# Fitting a minibinder to an SRPBCC domain

The surface this binder covers is a patchwork of strands, loops and helices on an SRPBCC domain-containing protein. It offers acidic side chains, exposed backbone groups, and nonpolar spots formed by proline, leucine and tyrosine.

Target sequence: MKDSRHFIGAKTTKEEMYKAISEPQGLEGWWATSAKGDPEIGKTIALYFKDLTTLKFNYTTLIPYEKLELTCCEGPPQWQDTILTFELEEKEGQVFLTHTHSNIPSGDIESLTYFNTKWTVYLLSLKNFLETGKGTPYPTELKLYHED

Starting minibinder, 94 residues: SAREKNGGFTAEERKQLMKYIRKEIKRHKDNPEEVQGLFNILQVVLMPRLSEASFERLRNYKAKSPAAREAIQVILAVHGGEMSLAQLRALAAQ

Computed backbone of the complex, before any changes:
């Protein structure tokens, strides 16, 4: 198994960053077209990507302002059973986020490559959302390639 | 082109697979579970690059939707050469 790991820093608070990554209204600001769920251990959040897909995650770890873990319980083959881990650290006037996308088979290099690039795009969307109030959730995000 | 061949399908195969799955989505538009299952499988065809590991994940994927399971079988048959382009075109045209 291999991990896709990313790191950003934003001028915000741990509370604001944690709301952005854990609550439906936050996730709609930088990642999903719309979201529905309740951030509680053992409950599910659904992320809707209009005309593309729906991802569903279980809240498997919720440590307010410190750590969030979401385990994909429904989605495309490359998504199912993968794990998203978000870890927050406040340091010198900003909050750093380490994001890890794990439980990806090491032989599935094309999915790993795709996720690595897409997470860069969406985490910069999160940074902009937190710092300016304007992210680029699907379908407004920077595209990796042009479709015919 | 070489990019499309490296993605595990020819450009024409990819086009017809997308047509087939999108048509199945329309057919099942009033059944959210079938639509979600089909969109999940469509994401495989939409990937610009696939490997044998990608197809192995697809073989092991436990789709809940009957239409998604059928779509998986079609994708694997095209990849494995058991379904010709002509057969795929006929299927996508129905």
């Amino acid at each position: 198994m291999k991990d896709s790991r990313h790191f950003i820093g934003a001028k915000t608070t741990k509370e604001e960053m944690y709301k952005a990554i854990s609550e439906p209204q936050g996730l709609e600001g930088w990642w999903a077209t719309s979201a529905k769920g309740d951030p509680e251990i053992g409950k599910t959040i659904a992320l809707y990507f209009k005309d593309l897909t729906t991802l569903k995650f279980n809240y498997t770890t919720l440590i307010p302002y410190e750590k969030l873990e979401l385990t994909c319980c429904e989605g495309p083959p490359q998504w199912q059973d993968t794990i998203l881990t978000f870890e927050l650290e406040e340091k010198e006037g900003q909050v750093f986020l380490t994001h890890t996308h794990s439980n990806i088979p090491s032989g599935d290099i094309e999915s790993l490559t795709y996720f690595n690039t897409k997470w860069t795009v969406y985490l910069l969307s999160l940074k902009n959302f937190l710092e300016t109030g304007k992210g680029t959730p699907y379908p407004t995000e920077l595209k990796l390639y042009h479709e015919d | 082109s070489a990019r499309e061949k490296n993605g595990g399908f020819t450009a024409e195969e990819r086009k017809q697979l997308m047509k087939y799955i999108r048509k199945e989505i329309k057919r099942h538009k009033d059944n959210p579970e079938e639509v979600q299952g089909l969109f999940n499988i469509l994401q495989v065809v939409l990937m610009p690059r696939l490997s044998e590991a990608s197809f192995e994940r697809l073989r092991n994927y436990k789709a809940k939707s009957p239409a998604a399971r059928e779509a998986i079988q079609v994708i694997l048959a095209v990849h494995g050469g058991e379904m010709s382009l002509a057969q795929l075109r006929a299927l996508a045209a129905q």

Every structure and binding outcome here is computed, not measured. Each mutant is built on the best design so far, called the template, and compared with it. Target residues are marked as such; all others belong to the binder.

## Helices 3 and 4 and their adjoining loops

Q: N40, in helix 3, hydrogen-bonds to target T53 and touches target G75 and P76. Loop residue Y61 bonds to the backbone of target G75 and rests on target P77 and Q80. Assume N40R and Y61M are introduced. Is binding predicted to drop?

A: Yes, sharply, so the template stays. No reliable bound arrangement emerges, leaving no new contacts to interpret, and neither change can be blamed alone.

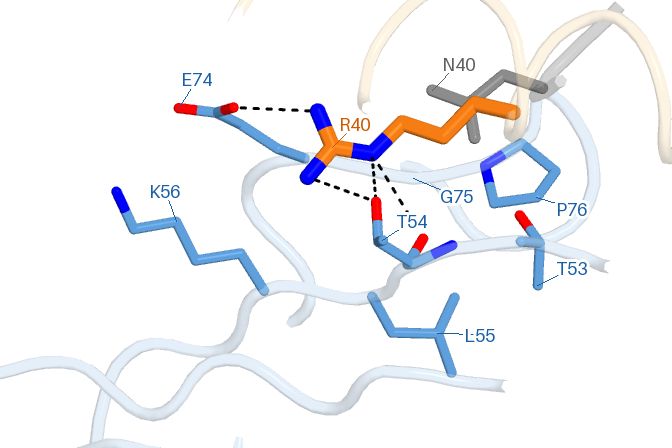
N40R near target T53, G75 and P76, with the old side chain gray, the new one orange and target residues blue. In every panel, a dashed line is a polar contact in that particular model; some don't hold up in repeat predictions, and the text doesn't count them.

Q: F39, in helix 3, lies against target D51 and L52. R57, in helix 4, forms a salt bridge with target D108 and bonds to the backbone of target P77 and Q78. How should the F39H/R57K mutant rank against the template?

A: About level in predicted binding, and it is not kept. H39 bonds to the backbone of target L52, and K57 to that of target P77 and Q80. New bonds may offset the lost ones.

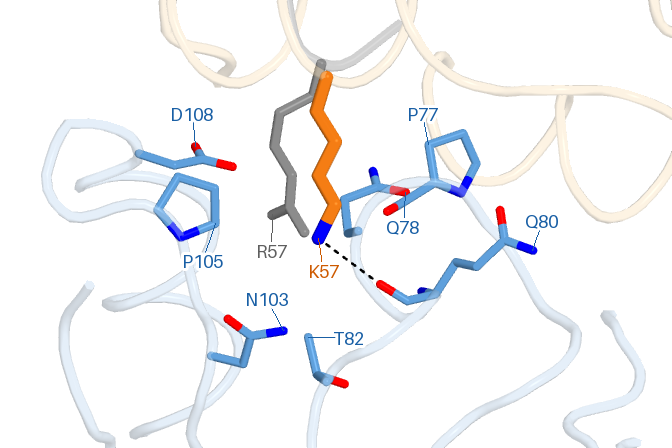
R57K beside target P77, Q78, Q80 and D108.

Q: N40 bonds to target T53, while loop residue L50 grazes target E110. Do N40Q and L50N make the binder less effective?

A: No, it is predicted to be about equally effective, and the template stands. Q40 keeps asparagine's contacts and adds a bond to the backbone of target T54, while N50 stays peripheral. Retaining an amide at 40 probably preserves the fit.

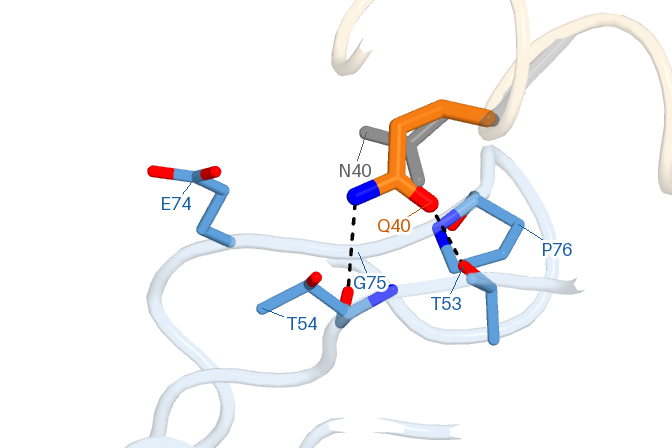
N40Q beside target T53, T54, G75 and P76.

Q: S54, in helix 4, hydrogen-bonds to target D108. Would you say the S54R mutant binds less or more avidly than the template?

A: Far less avidly, by prediction, and it is discarded. Arginine near an aspartate sounds attractive, but the binder can no longer be placed with confidence. The bulky charged tip may not fit, though there are no contacts to confirm this.

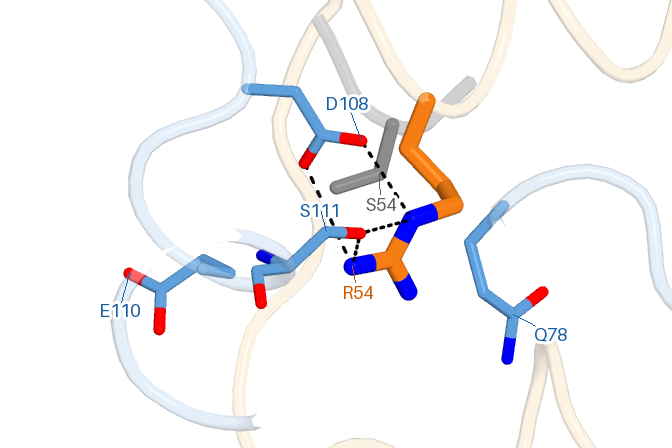
S54R near target Q78, D108 and E110.

Q: F39 sets its ring against target D51 and L52. Is the F39R mutant worth pursuing?

A: Yes, it is predicted to bind better and becomes the template. R39 forms a salt bridge with target D51 and bonds to its backbone. A positive side chain probably suits this acidic spot better than a nonpolar ring.

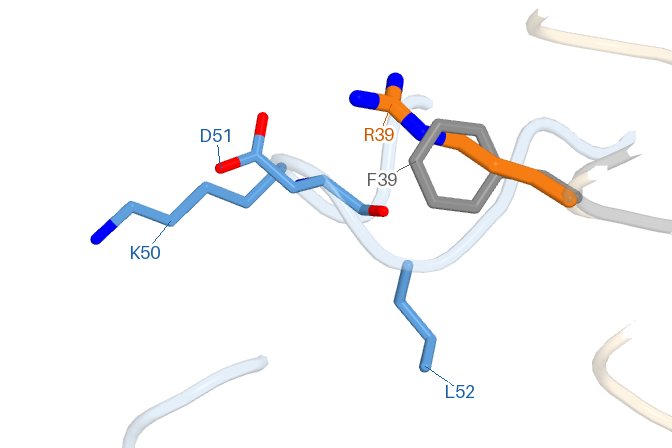
F39R beside target K50, D51 and L52.

Q: R39 now pairs with target D51. Suppose R39Y is introduced. Is binding predicted to drop?

A: Yes, so arginine stays. Y39 rests on target D51 and L52 much as phenylalanine does, without the salt bridge or backbone bond. This supports the idea that charge matters here.

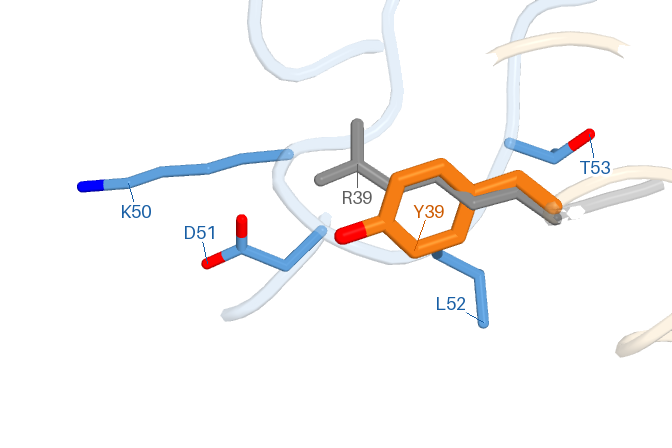
R39Y beside target D51 and L52.

Q: S54 offers its hydroxyl to target D108. Where should the S54P mutant rank against the template?

A: Roughly level in modelled binding, so serine remains. P54 touches target Q78 and D108 without the hydrogen bond, and several contacts shift elsewhere. The serine bond appears dispensable, and proline is often tolerated near the start of a helix.

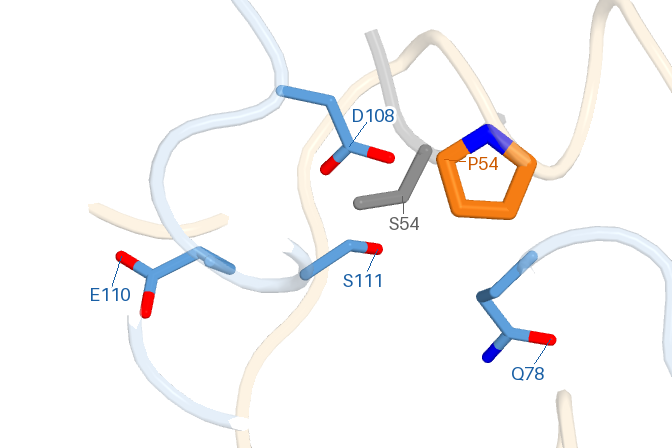
S54P beside target Q78 and D108.

## The end of helix 3

Q: L46, in helix 3, only brushes target L52 and Y145, as L50 does target E110. Do L46Y and L50I render the binder less effective?

A: Yes, far less effective in the prediction, and both are dropped. Y46 meets target L52 and bonds to target E147, but Q43 loses its bond to the backbone of target L52, and R57 sits less snugly on target D108. The larger ring may displace its neighbours, although its effect cannot be separated from that of L50I.

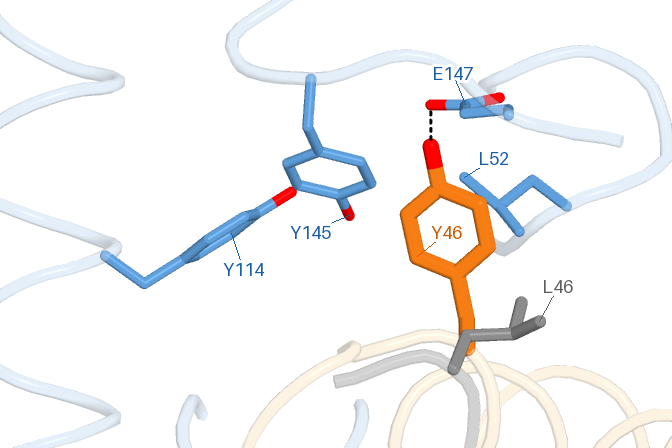
L46Y among target L52, Y145 and E147.

Q: Q43, in helix 3, bonds to the backbone of target L52 and nestles among target L52, T53 and P76. L46 skims target L52 and Y145. Can you tell whether the Q43M/L46K mutant binds less or more avidly?

A: More avidly, as modelled, and both changes enter the template. M43 keeps the same neighbours without the hydrogen bond, while K46 comes just within reach of target E147. Methionine may suit the largely nonpolar patch, and lysine the nearby acid, but neither is tested alone.

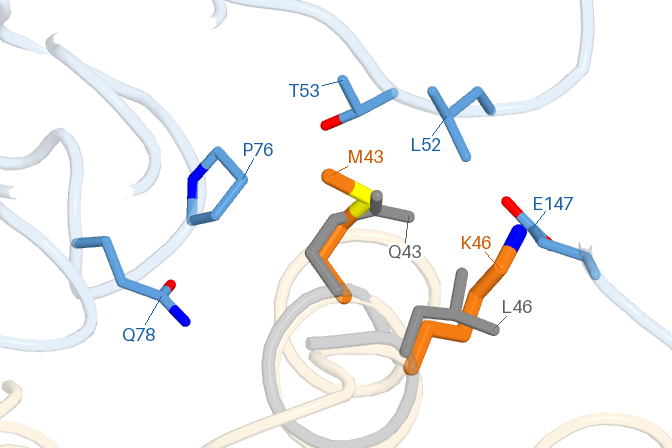
Q43M and L46K with target L52, T53, P76 and E147.

## Around target P76 and P77

Q: R57 bonds to the backbone of target P77 and Q78, touches target P105 and pairs with target D108. Is R57I worth pursuing?

A: Not for binding, which is predicted to stay about the same, so R57 remains. I57 lies against target P77, P105 and D108. Nonpolar contact with the prolines may compensate for the lost polar bonds.

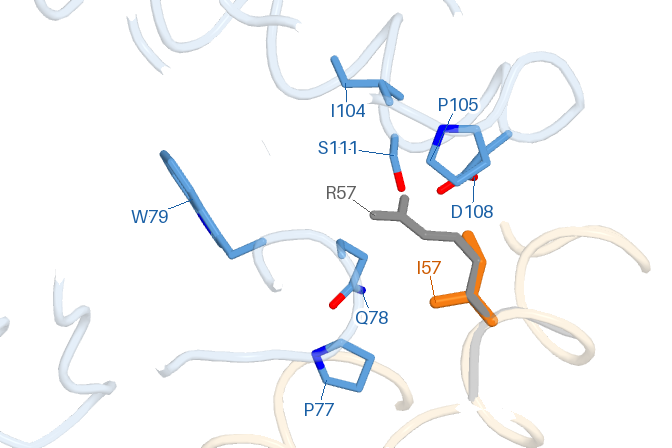
R57I among target P77, P105 and D108.

Q: Y61 bonds to the backbone of target G75 and covers target P77 and Q80. Assume Y61F is introduced. Is binding predicted to fall?

A: No, it is predicted to stay level, and the template is unchanged. F61 loses the bond but still covers target P77 and Q80, suggesting that the hydroxyl adds little.

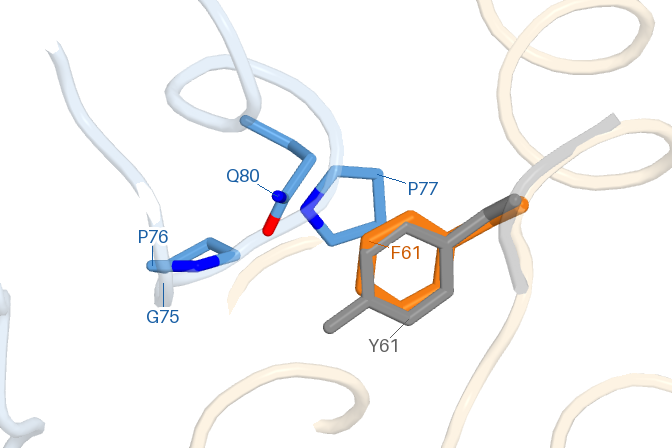
Y61F beside target G75, P77 and Q80.

Q: M43 sits among target L52, T53 and P76. How should the M43D mutant rank against the template?

A: Far below it in predicted binding, so methionine stays. D43 still touches target P76 and bonds to target Q78, but loses target L52 and T53. Aspartate is probably too short to span the patch, and its charge is costly to bury, especially on an acidic surface.

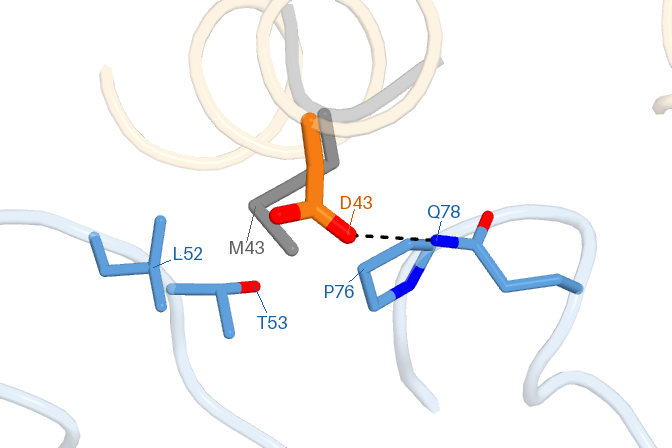
M43D among target L52, T53, P76 and Q78.

## The flanks near target D51, D108 and E110

Q: M47, in the loop after helix 3, leans on target Y114. Does M47Y make the binder less effective?

A: No, it is expected to be about as effective, and M47 is retained. Y47 keeps the contact with target Y114 and adds a bond to the backbone of target E110. That bond may merely replace one with water.

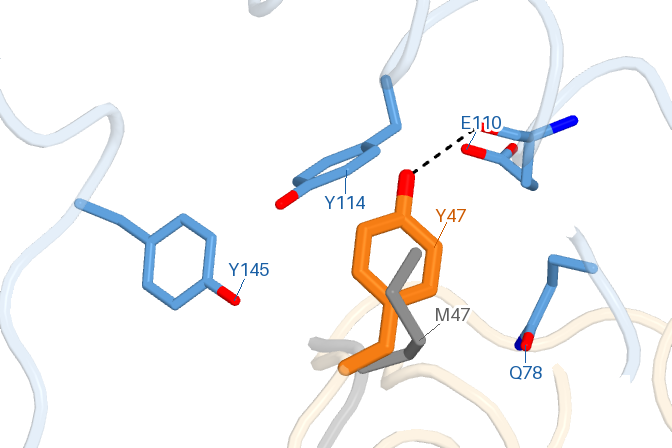
M47Y beside target E110 and Y114.

Q: In this template R39 rests against target D51, and A53, in helix 4, against target G107 and D108. Would the R39H/A53V mutant bind less or more avidly?

A: Less avidly, by prediction, and it is set aside. H39 bonds to the backbone of target L52, V53 keeps alanine's partners, and Q36 loses its bond to target E74. Losing positive charge near target D51 would fit the earlier results, but valine may contribute too.

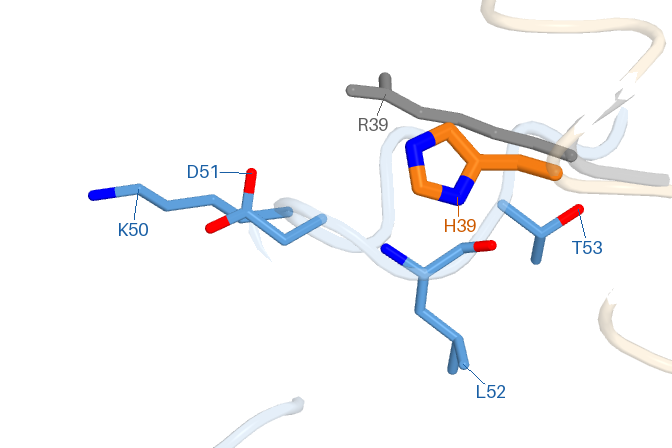
R39H beside target D51 and L52.

Q: S54 still hydrogen-bonds to target D108. Is the S54M mutant worth pursuing?

A: Yes, its computed binding is better, and it becomes the template. M54 trades that bond for contact with target Q78. The backbone of M43 now bonds to target Q78 as well, and L58 reaches target P77. Since proline also touches target Q78 without benefit and arginine fares badly, the gain may depend on a flexible, uncharged chain that lets both helices settle.

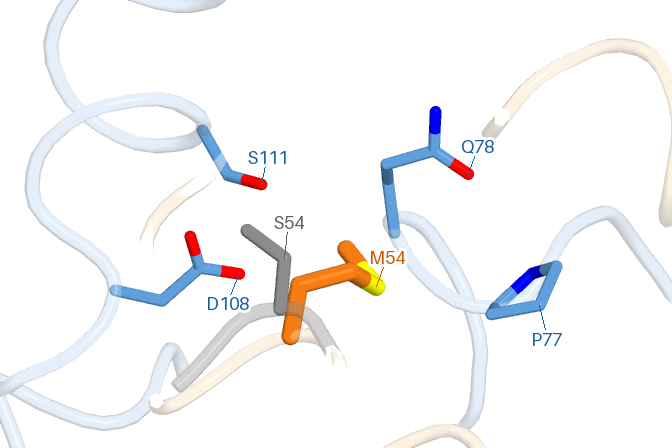
S54M beside target P77, Q78 and D108.

## The connecting loop and the periphery

Q: In the loop between helices 3 and 4, P48 rests on target Y145 and R49 forms a salt bridge with target E110. Suppose P48L and R49Y are introduced. Is binding predicted to drop?

A: Yes, and neither is kept. L48 scarcely reaches target Y145, and Y49 touches target E110 without pairing charges. M47 also leaves target Y114, and S51 loses a bond to target D108. The missing salt bridge is a plausible cause, though it is not isolated.

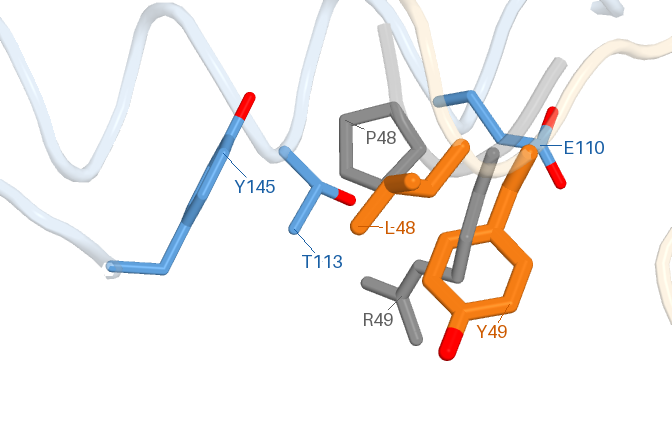
P48L and R49Y with target E110, T113 and Y145.

Q: P48 contacts target Y145, whereas A86, in helix 6, has no lasting target contact. How should the P48R/A86E mutant rank against the template?

A: About level in predicted binding, so the template holds. R48 only grazes target Y145, and M47 again shifts from target Y114 to target E110. These shifts appear tolerable, which points toward R49Y as the previous mutant's problem without proving it.

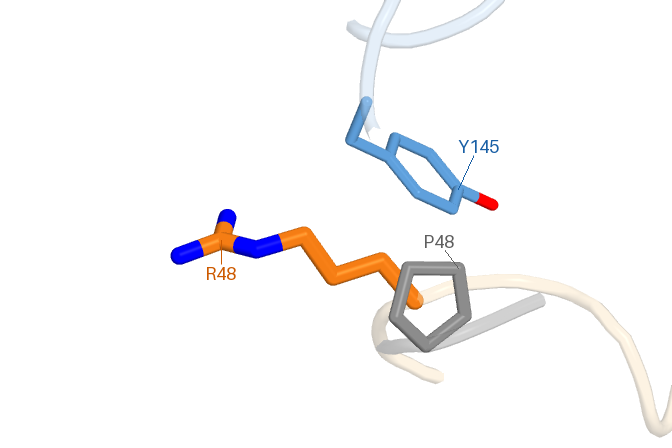
P48R beside target Y145.

Q: M18, in helix 2, makes no consistent contact with the target. Does M18I render the binder less effective?

A: No, predicted binding is about equal, and the change is not adopted. I18 finds no regular partner either, which probably explains the result.

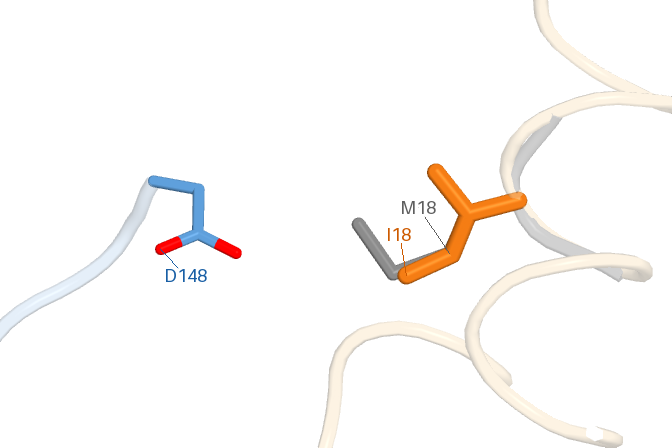
M18I with target D148.

## The interface as a whole

The best design carries F39R, Q43M, L46K and S54M. It is predicted to bind far better than the starting design, with a confidently modelled interface.

Final sequence: SAREKNGGFTAEERKQLMKYIRKEIKRHKDNPEEVQGLRNILMVVKMPRLSEAMFERLRNYKAKSPAAREAIQVILAVHGGEMSLAQLRALAAQ

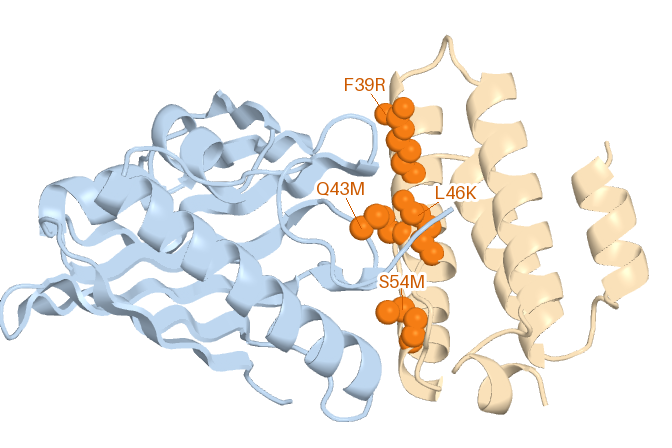
The final complex, with the target pale blue, the binder pale orange and the changed side chains as orange spheres.

The predictions favor uncharged contact in the middle of this site. Methionine at 43 spans target L52, T53 and P76, methionine at 54 meets target Q78, and I41, V44, L58 and Y61 gather around target P77. An amide at 40 preserves the bond to target T53. Either tyrosine or phenylalanine serves at 61, and position 57 accepts isoleucine despite arginine's many bonds.

Around that centre, the predictions favor positive side chains facing the target's acids. Arginine at 39 has the clearest support, although its salt bridge to target D51 is reduced to simple contact in the final model. There, K46 pairs with target E147, R49 with target E110 and K64 with target E74, none of them tested alone.

The predictions argue against aspartate at 43, arginine at 54 and an aromatic ring at 39. They also disfavor N40R/Y61M, L46Y/L50I, R39H/A53V and P48L/R49Y as pairs. An extra hydrogen bond is a poor guide on this surface: predicted binding tends to improve with flexible nonpolar side chains in the centre and positive charge at the acidic rim.